# Substitutions in a minibinder against a putative nucleic-acid-binding protein

The target is a putative nucleic-acid-binding protein from Thermodesulfobacteriota, implicated in transcription termination.

Target sequence: MGKGKHVPIRTCIFCGRKMAKYELLRLVLDDEKRPIWDRKKCLPGRGAYVCPRDECLRKLETQKGRRRLAKAFRGRLARENPELFKVLIEAAGGQDKYDQNQDL

Starting binder sequence: SEEEEDDELDDEALIMKIYDLLEIGTRASVERAYRVLEKLVERNGSREEFSFLYRFINEAFADL

Predicted complex (target, then binder):
Amino acid sequence: MGKGKHVPIRTCIFCGRKMAKYELLRLVLDDEKRPIWDRKKCLPGRGAYVCPRDECLRKLETQKGRRRLAKAFRGRLARENPELFKVLIEAAGGQDKYDQNQDL
Amino acid sequence: SEEEEDDELDDEALIMKIYDLLEIGTRASVERAYRVLEKLVERNGSREEFSFLYRFINEAFADL
């Protein structure tokens, strides 16, 4: 086991809460400057982080939330991704049932 | 002046200023964001390149 490592902390772009990086969903821009989910947190570039909670993800469907996402990428976002909300809500709510932790 | 301040900013800084003004959400700030966007379009010679920002500004006007 490693010692002395700090857990990276990131801020949700919608609610502003600071959480461990592994608790957040990471978004990056693809080559067409479209926001996509970085499921494995391995893609290069600037990341934007979002809580997997429904109330934060629903902001992706609002005008203000879409502007907040675009601002997080410092004006580099050039295209919307209309499937992004669907992908993230499924990842947060329905796609991890096989990984349920029964002890917690 | 307002226009002198904008002239000193590069394109990325102008874009960030537009988002900041839209977040304030008053009529004055949204009108200011529109003027910043028009400077950006004139500087680059392309309205289509910034159609994404026009959409956000139009939506902000509709919310007033």

Every structure, and every gain, loss or tie reported here, is computed rather than measured.

## 1. R55K/D63E

Both positions lie in binder helix 4, and their contacts are unknown because the starting design cannot be placed reliably. Does R55K/D63E reduce the binder's hold on the target?

Result: No, the predicted hold is firmer, and this mutant becomes the parent. K55 grazes target E80, while E63 forms a salt bridge with target R67. Glutamate's extra reach may help, though neither substitution is tested alone.

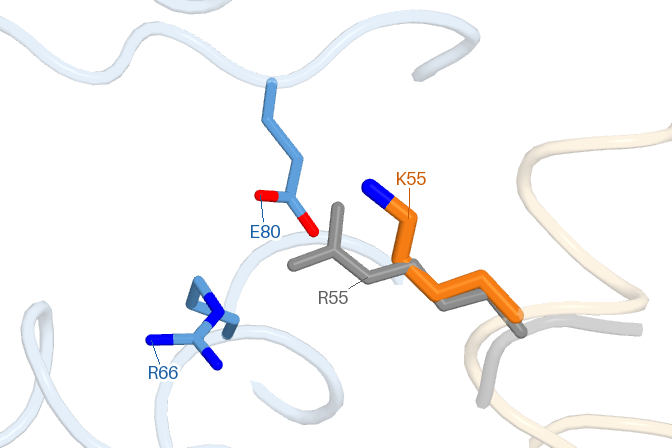
R55K near target R66 and E80, with the old side chain gray, the new one orange and target residues blue. Throughout, dashed lines are the polar contacts of just the one model drawn; only those that persist from model to model count as bonds in the text.

## 2. E63T

The parent's E63 pairs with R67 on a target helix. Does E63T weaken binding?

Result: Yes, in the prediction it does. T63 only brushes target Q63. Binder E59 gains a salt bridge with target R66, but this apparently cannot compensate for the lost charge pair.

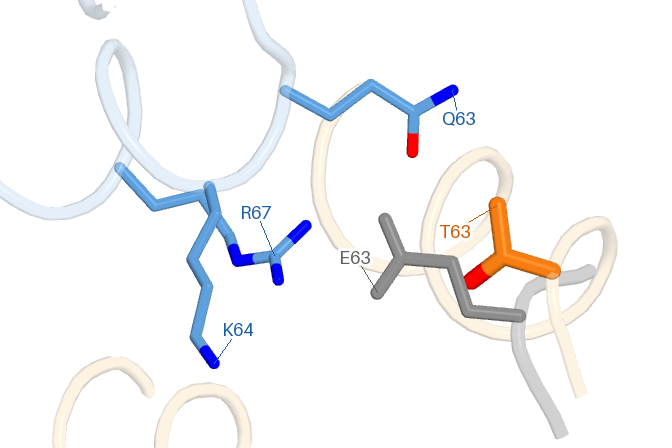
E63T with target Q63, K64 and R67.

## 3. F56E/E59S

In binder helix 4, F56 rests against target R66, R67 and A70, and E59 against target Q63. Does F56E/E59S strengthen the hold?

Result: No, predicted binding is much weaker. The binder no longer has a dependable placement. Losing the ring's nonpolar surface is a plausible cause, but E59S may contribute.

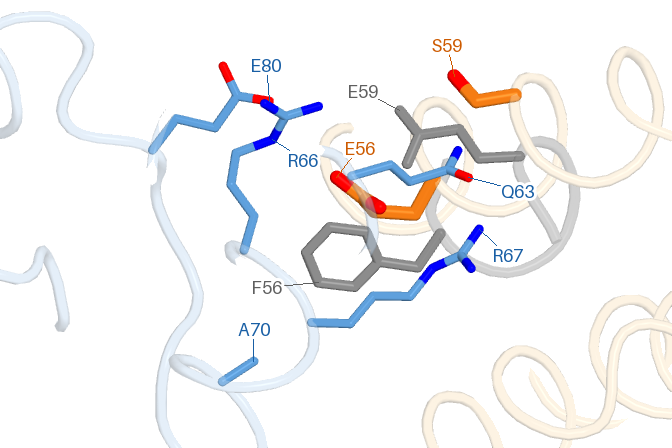
F56E/E59S with target Q63, R66, R67, A70 and E80.

## 4. I15T

I15, in binder helix 2, lightly contacts G75 in the target's loop. Is I15T a favourable change?

Result: It is predicted to be about neutral, and the parent stays. T15 makes the same faint contact, so there is probably little to lose by going smaller and more polar.

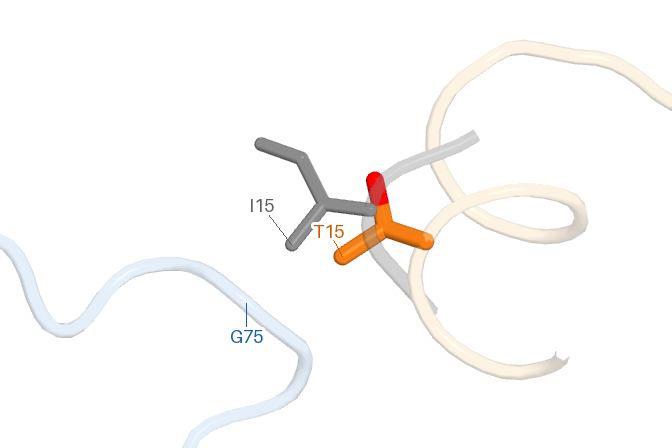
I15T beside target G75.

## 5. F50Y

F50, in binder helix 4, has no persistent partner on the target. Would swapping in F50Y be an upgrade?

Result: Yes, a predicted upgrade, and F50Y is carried forward. Y50 has no persistent partner either, yet binder E12 now meets target R74, E48 forms a salt bridge with target R79, and E49 meets target R76. The added hydroxyl presumably acts indirectly, by a route the contacts do not reveal.

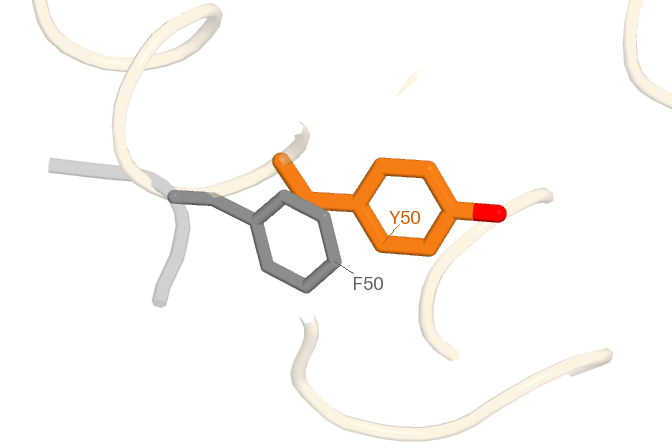
F50Y, with no target residue near enough to be drawn.

## 6. Y19Q

Y19, in binder helix 2, lies against target A70 and K71. How does binding fare with Y19Q?

Result: Predicted binding is severely impaired. How the mutant sits becomes uncertain. Glutamine probably cannot replace a broad ring covering alanine's methyl group and lysine's hydrocarbon stem.

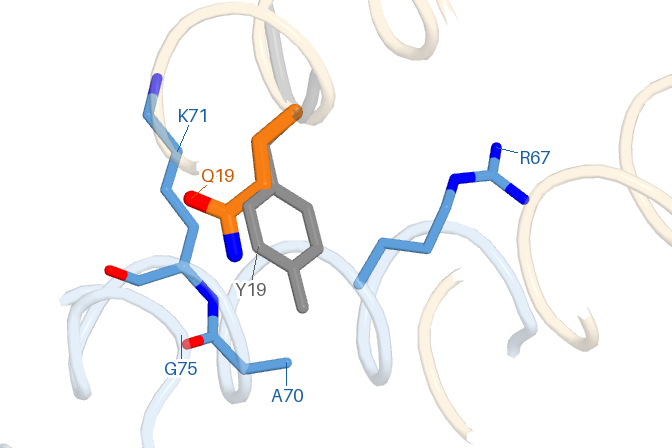
Y19Q laid onto the earlier design's pose, with target R67, A70, K71 and G75.

## 7. I15H/E48F

Binder I15 now sits against target G75, and E48 pairs with target R79. Does I15H/E48F loosen the hold?

Result: Yes, the modelled hold is greatly reduced. H15 still meets G75, but F48 finds no lasting partner, and binder E49 loses target R76. Either the missing salt bridge or a poorly fitting histidine could be responsible.

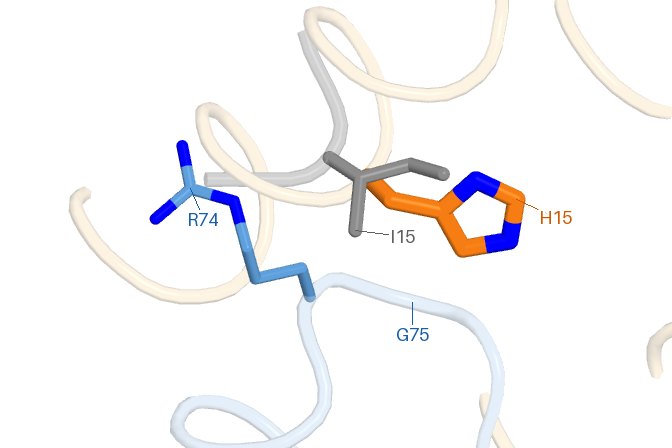
I15H with target R74 and G75.

## 8. E12D/L22I

In binder helix 2, E12 lies along target R74 and forms a salt bridge with it, while L22 contacts target R67. Does E12D/L22I weaken binding?

Result: Yes, the predicted drop is large. D12 pairs with target R76 instead, and I22 stays on R67. Binder I15, E48 and E49 lose their contacts with the target loop. Both substitutions preserve chemical character, so length or branching probably matters.

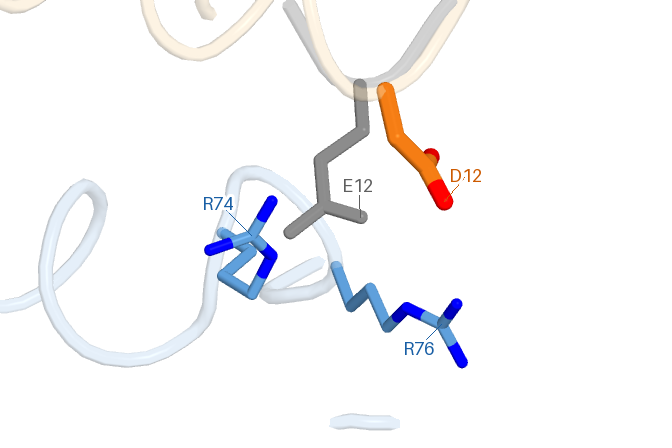
E12D with target R74 and R76.

## 9. E23S/E63M

E23, in binder helix 2, forms salt bridges with target R68 and K71, and binder E63 forms one with target R67. Does E23S/E63M strengthen binding?

Result: No, computed binding is far weaker. No trustworthy arrangement of the complex remains. Removing two acids that face a positive surface is the likely reason, though their shares cannot be separated.

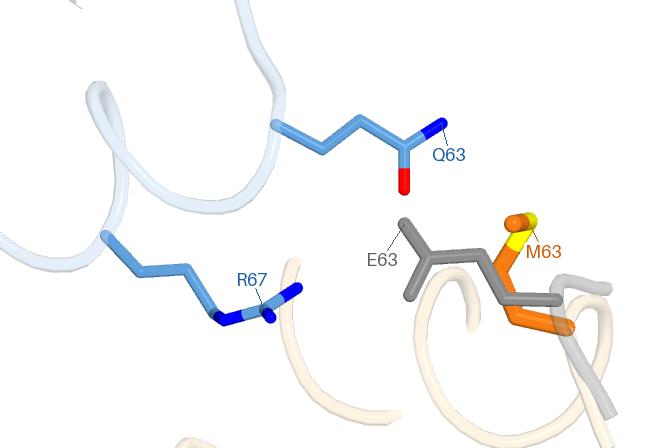
E63M with target Q63 and R67.

## 10. E59D

Binder E59 contacts target Q63 and lies near the similarly negative target E80. Is E59D favourable?

Result: No, it is predicted to be unfavourable. D59 still meets Q63, but binder I15, E48 and E49 lose their loop contacts. Since the charge is unchanged, the shorter side chain may alter how the binder is seated.

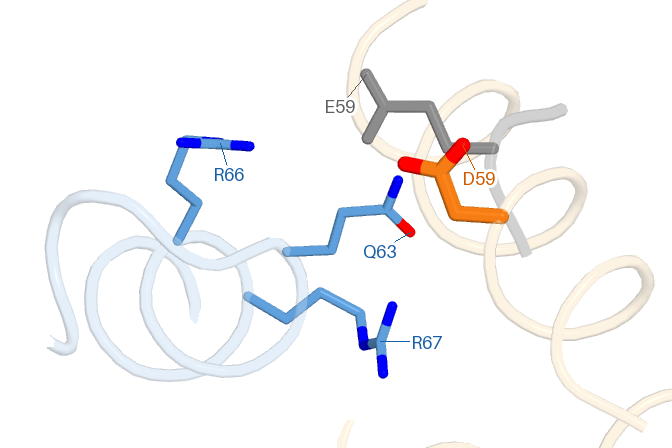
E59D with target Q63, R66 and R67.

## 11. E12S

Binder E12 offers target R74 both close contact and an opposite charge. Would E12S be an upgrade?

Result: No, a predicted downgrade. S12 makes no consistent contact, and binder I15, E48 and E49 again part from the loop. Serine has neither glutamate's reach nor its charge, which suggests that the R74 pairing helps steady this region.

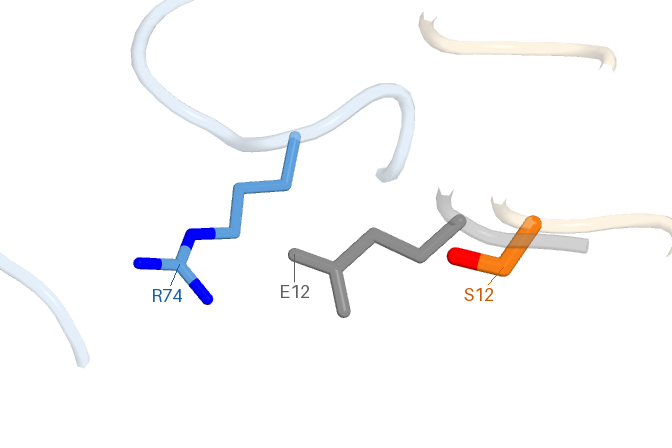
E12S beside target R74.

## 12. E12Q/Y19H

Binder E12 pairs with target R74, and Y19 covers target A70 and K71. What happens to binding with E12Q/Y19H?

Result: It is heavily impaired in the prediction. Q12 lies along R74 and hydrogen-bonds to its backbone, H19 keeps both of tyrosine's partners, and binder E23 gains close contact with K71. These apparently do not offset the lost charge, the smaller ring, or both.

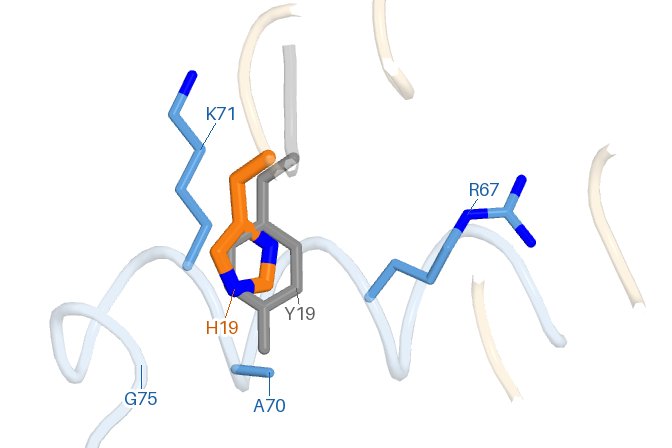
Y19H with target R67, A70, K71 and G75.

## 13. L22A

Binder L22 leans on target R67. Does L22A reduce the hold?

Result: Yes, the predicted hold falls sharply. The binder's position can no longer be assigned with confidence. Alanine is probably too short to cover the arginine's stem, and may also support the binder's own fold less well.

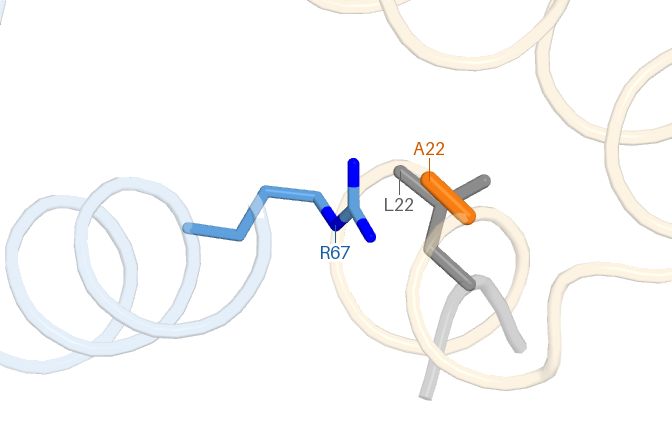
L22A beside target R67.

## 14. F52L

F52, in binder helix 4, lies across target loop residues L77, A78, R79 and E80. Does F52L weaken binding?

Result: No, predicted binding is much stronger, and this mutant becomes the parent. L52 keeps all those partners except R79. Binder Y19 gains target R67 and F56 gains target E80, although K55 ends up near target R66, another positive charge. A smaller side chain that is still hydrophobic may let both helices settle more snugly.

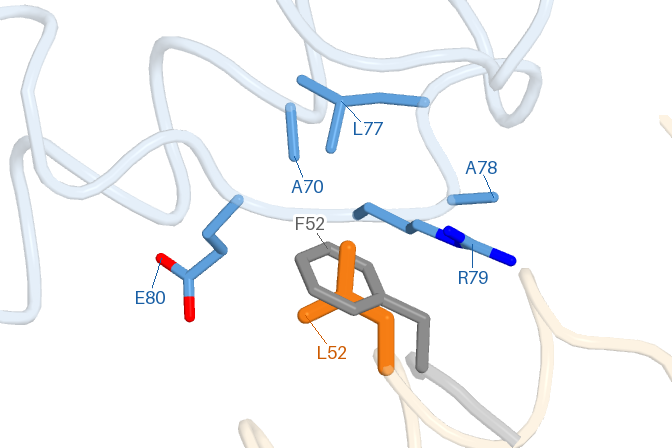
F52L with target A70, L77, A78, R79 and E80.

## 15. E12I/Y19F

Binder E12 still pairs with target R74, while Y19 now spans target R67, A70 and K71. Does E12I/Y19F strengthen the hold?

Result: No, it weakens in the prediction. F19 keeps all three partners, but I12 only skims R74. Binder E48 loses target R79, and E49 loses target A78. The missing acid fits the E12S outcome, though tyrosine's hydroxyl could matter too.

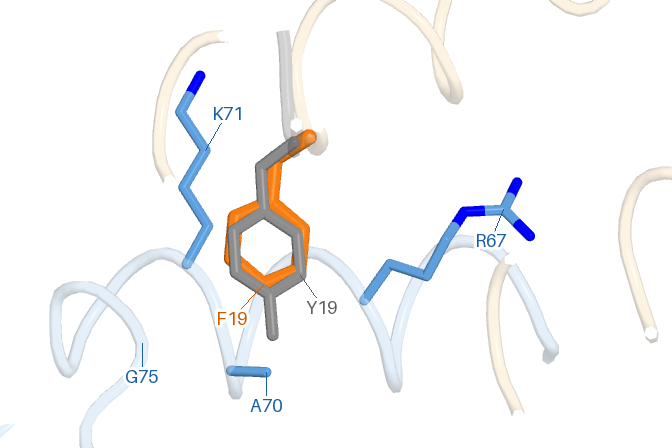
Y19F with target R67, A70, K71 and G75.

## 16. E48K/K55R

Binder E48 pairs with target R79, and K55 forms a salt bridge with target E80 while lying near target R66. Is E48K/K55R favourable?

Result: The prediction is roughly neutral, so the parent is retained. R55 has the same neighbours as lysine, K48 puts a positive charge beside R79, and binder Y19 loses target R67. The R79 salt bridge seems dispensable here, unless K55R masks its loss.

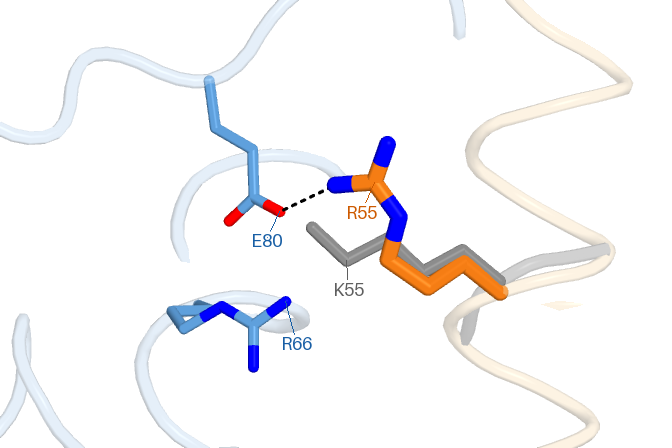
K55R with target R66 and E80.

## 17. L52D/E59P

Binder L52 nestles against target L77, A78 and E80, while E59 contacts target Q63 and pairs with R66. Would L52D/E59P be an upgrade?

Result: No, it is a large predicted downgrade. The model cannot settle on a placement. Aspartate would bring negative charge to nonpolar residues and E80, while proline removes a salt bridge and may distort helix 4. Either could suffice.

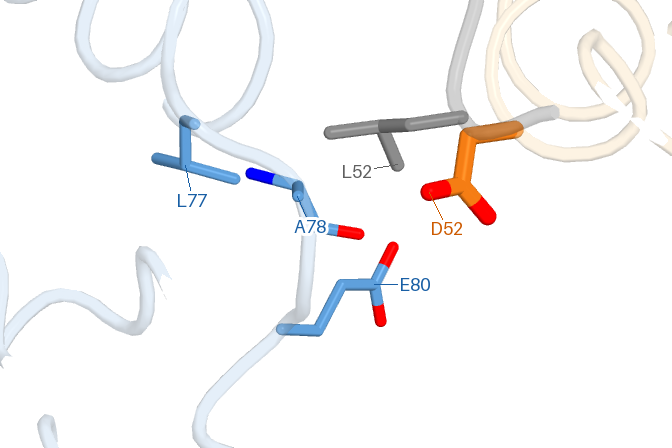
L52D with target L77, A78 and E80.

## 18. F56D/E59L

Binder F56 covers target R66, R67, A70 and E80, and E59 engages target Q63 and R66. How does binding respond to F56D/E59L?

Result: Predicted binding is badly impaired. D56 retains only R67, and L59 only Q63. Binder E63 loses target Q63, while E48 gains target A78. As with F56E/E59S, an acid at 56 fails to make up for removing both the ring and the glutamate at 59.

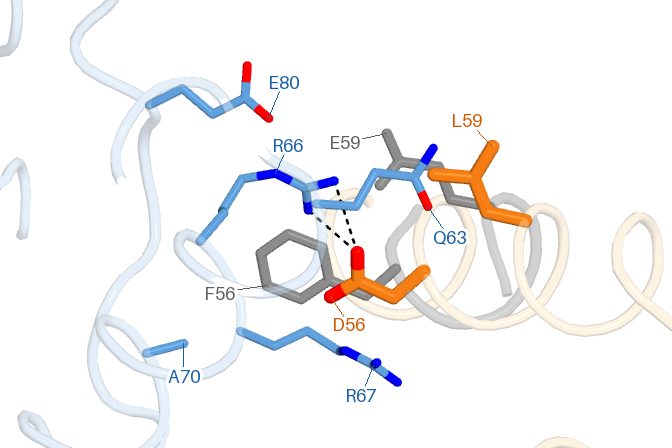
F56D/E59L with target Q63, R66, R67, A70 and E80.

## What the target wants from a binder

The best design is mutant 14, carrying F50Y/F52L/R55K/D63E. It is predicted to bind far better than the starting design, with a confidently modelled interface.

Final binder sequence: SEEEEDDELDDEALIMKIYDLLEIGTRASVERAYRVLEKLVERNGSREEYSLLYKFINEAFAEL

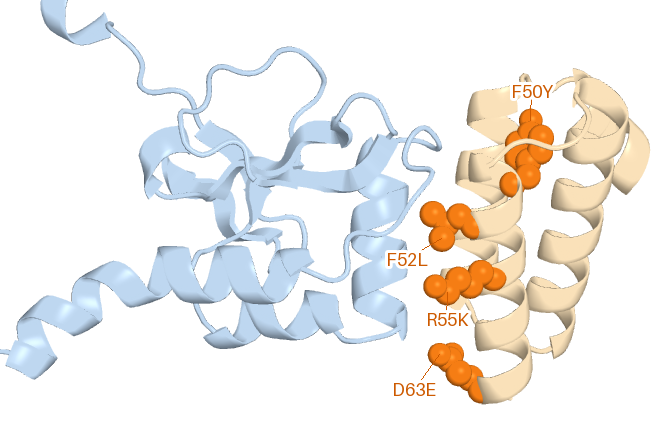
The final complex, with the target pale blue, the binder pale orange and side chains that differ from the start shown as orange spheres.

The predictions favour substantial, largely nonpolar side chains on binder helices 2 and 4. Y19, L22 and F56 cover the target helix around R66, R67, A70 and K71, with M16 reaching target K71 and R74. The evidence is clearest at binder positions 19 and 22, and F56 is only changed together with E59. Against the target loop, leucine at 52 is much preferred to phenylalanine. Tyrosine at 50 helps without steadily touching the target.

Around these, the predictions favour acids facing the target's positive charges: binder E12 with R74, D20 and E23 with K71, E59 with R66, and E63 with R67. Single substitutions support glutamate at 12, 59 and 63, and at 59 even aspartate falls short. Binder K55 supplies the opposite charge for target E80. Threonine at 15 appears tolerated, as does E48K/K55R.

The changes predicted to be worth avoiding are shrinking L22, replacing the ring of Y19 with glutamine, and shortening or neutralising those three glutamates. Acids at 52 or 56 and proline at 59 also look risky, although they appear only in double mutants.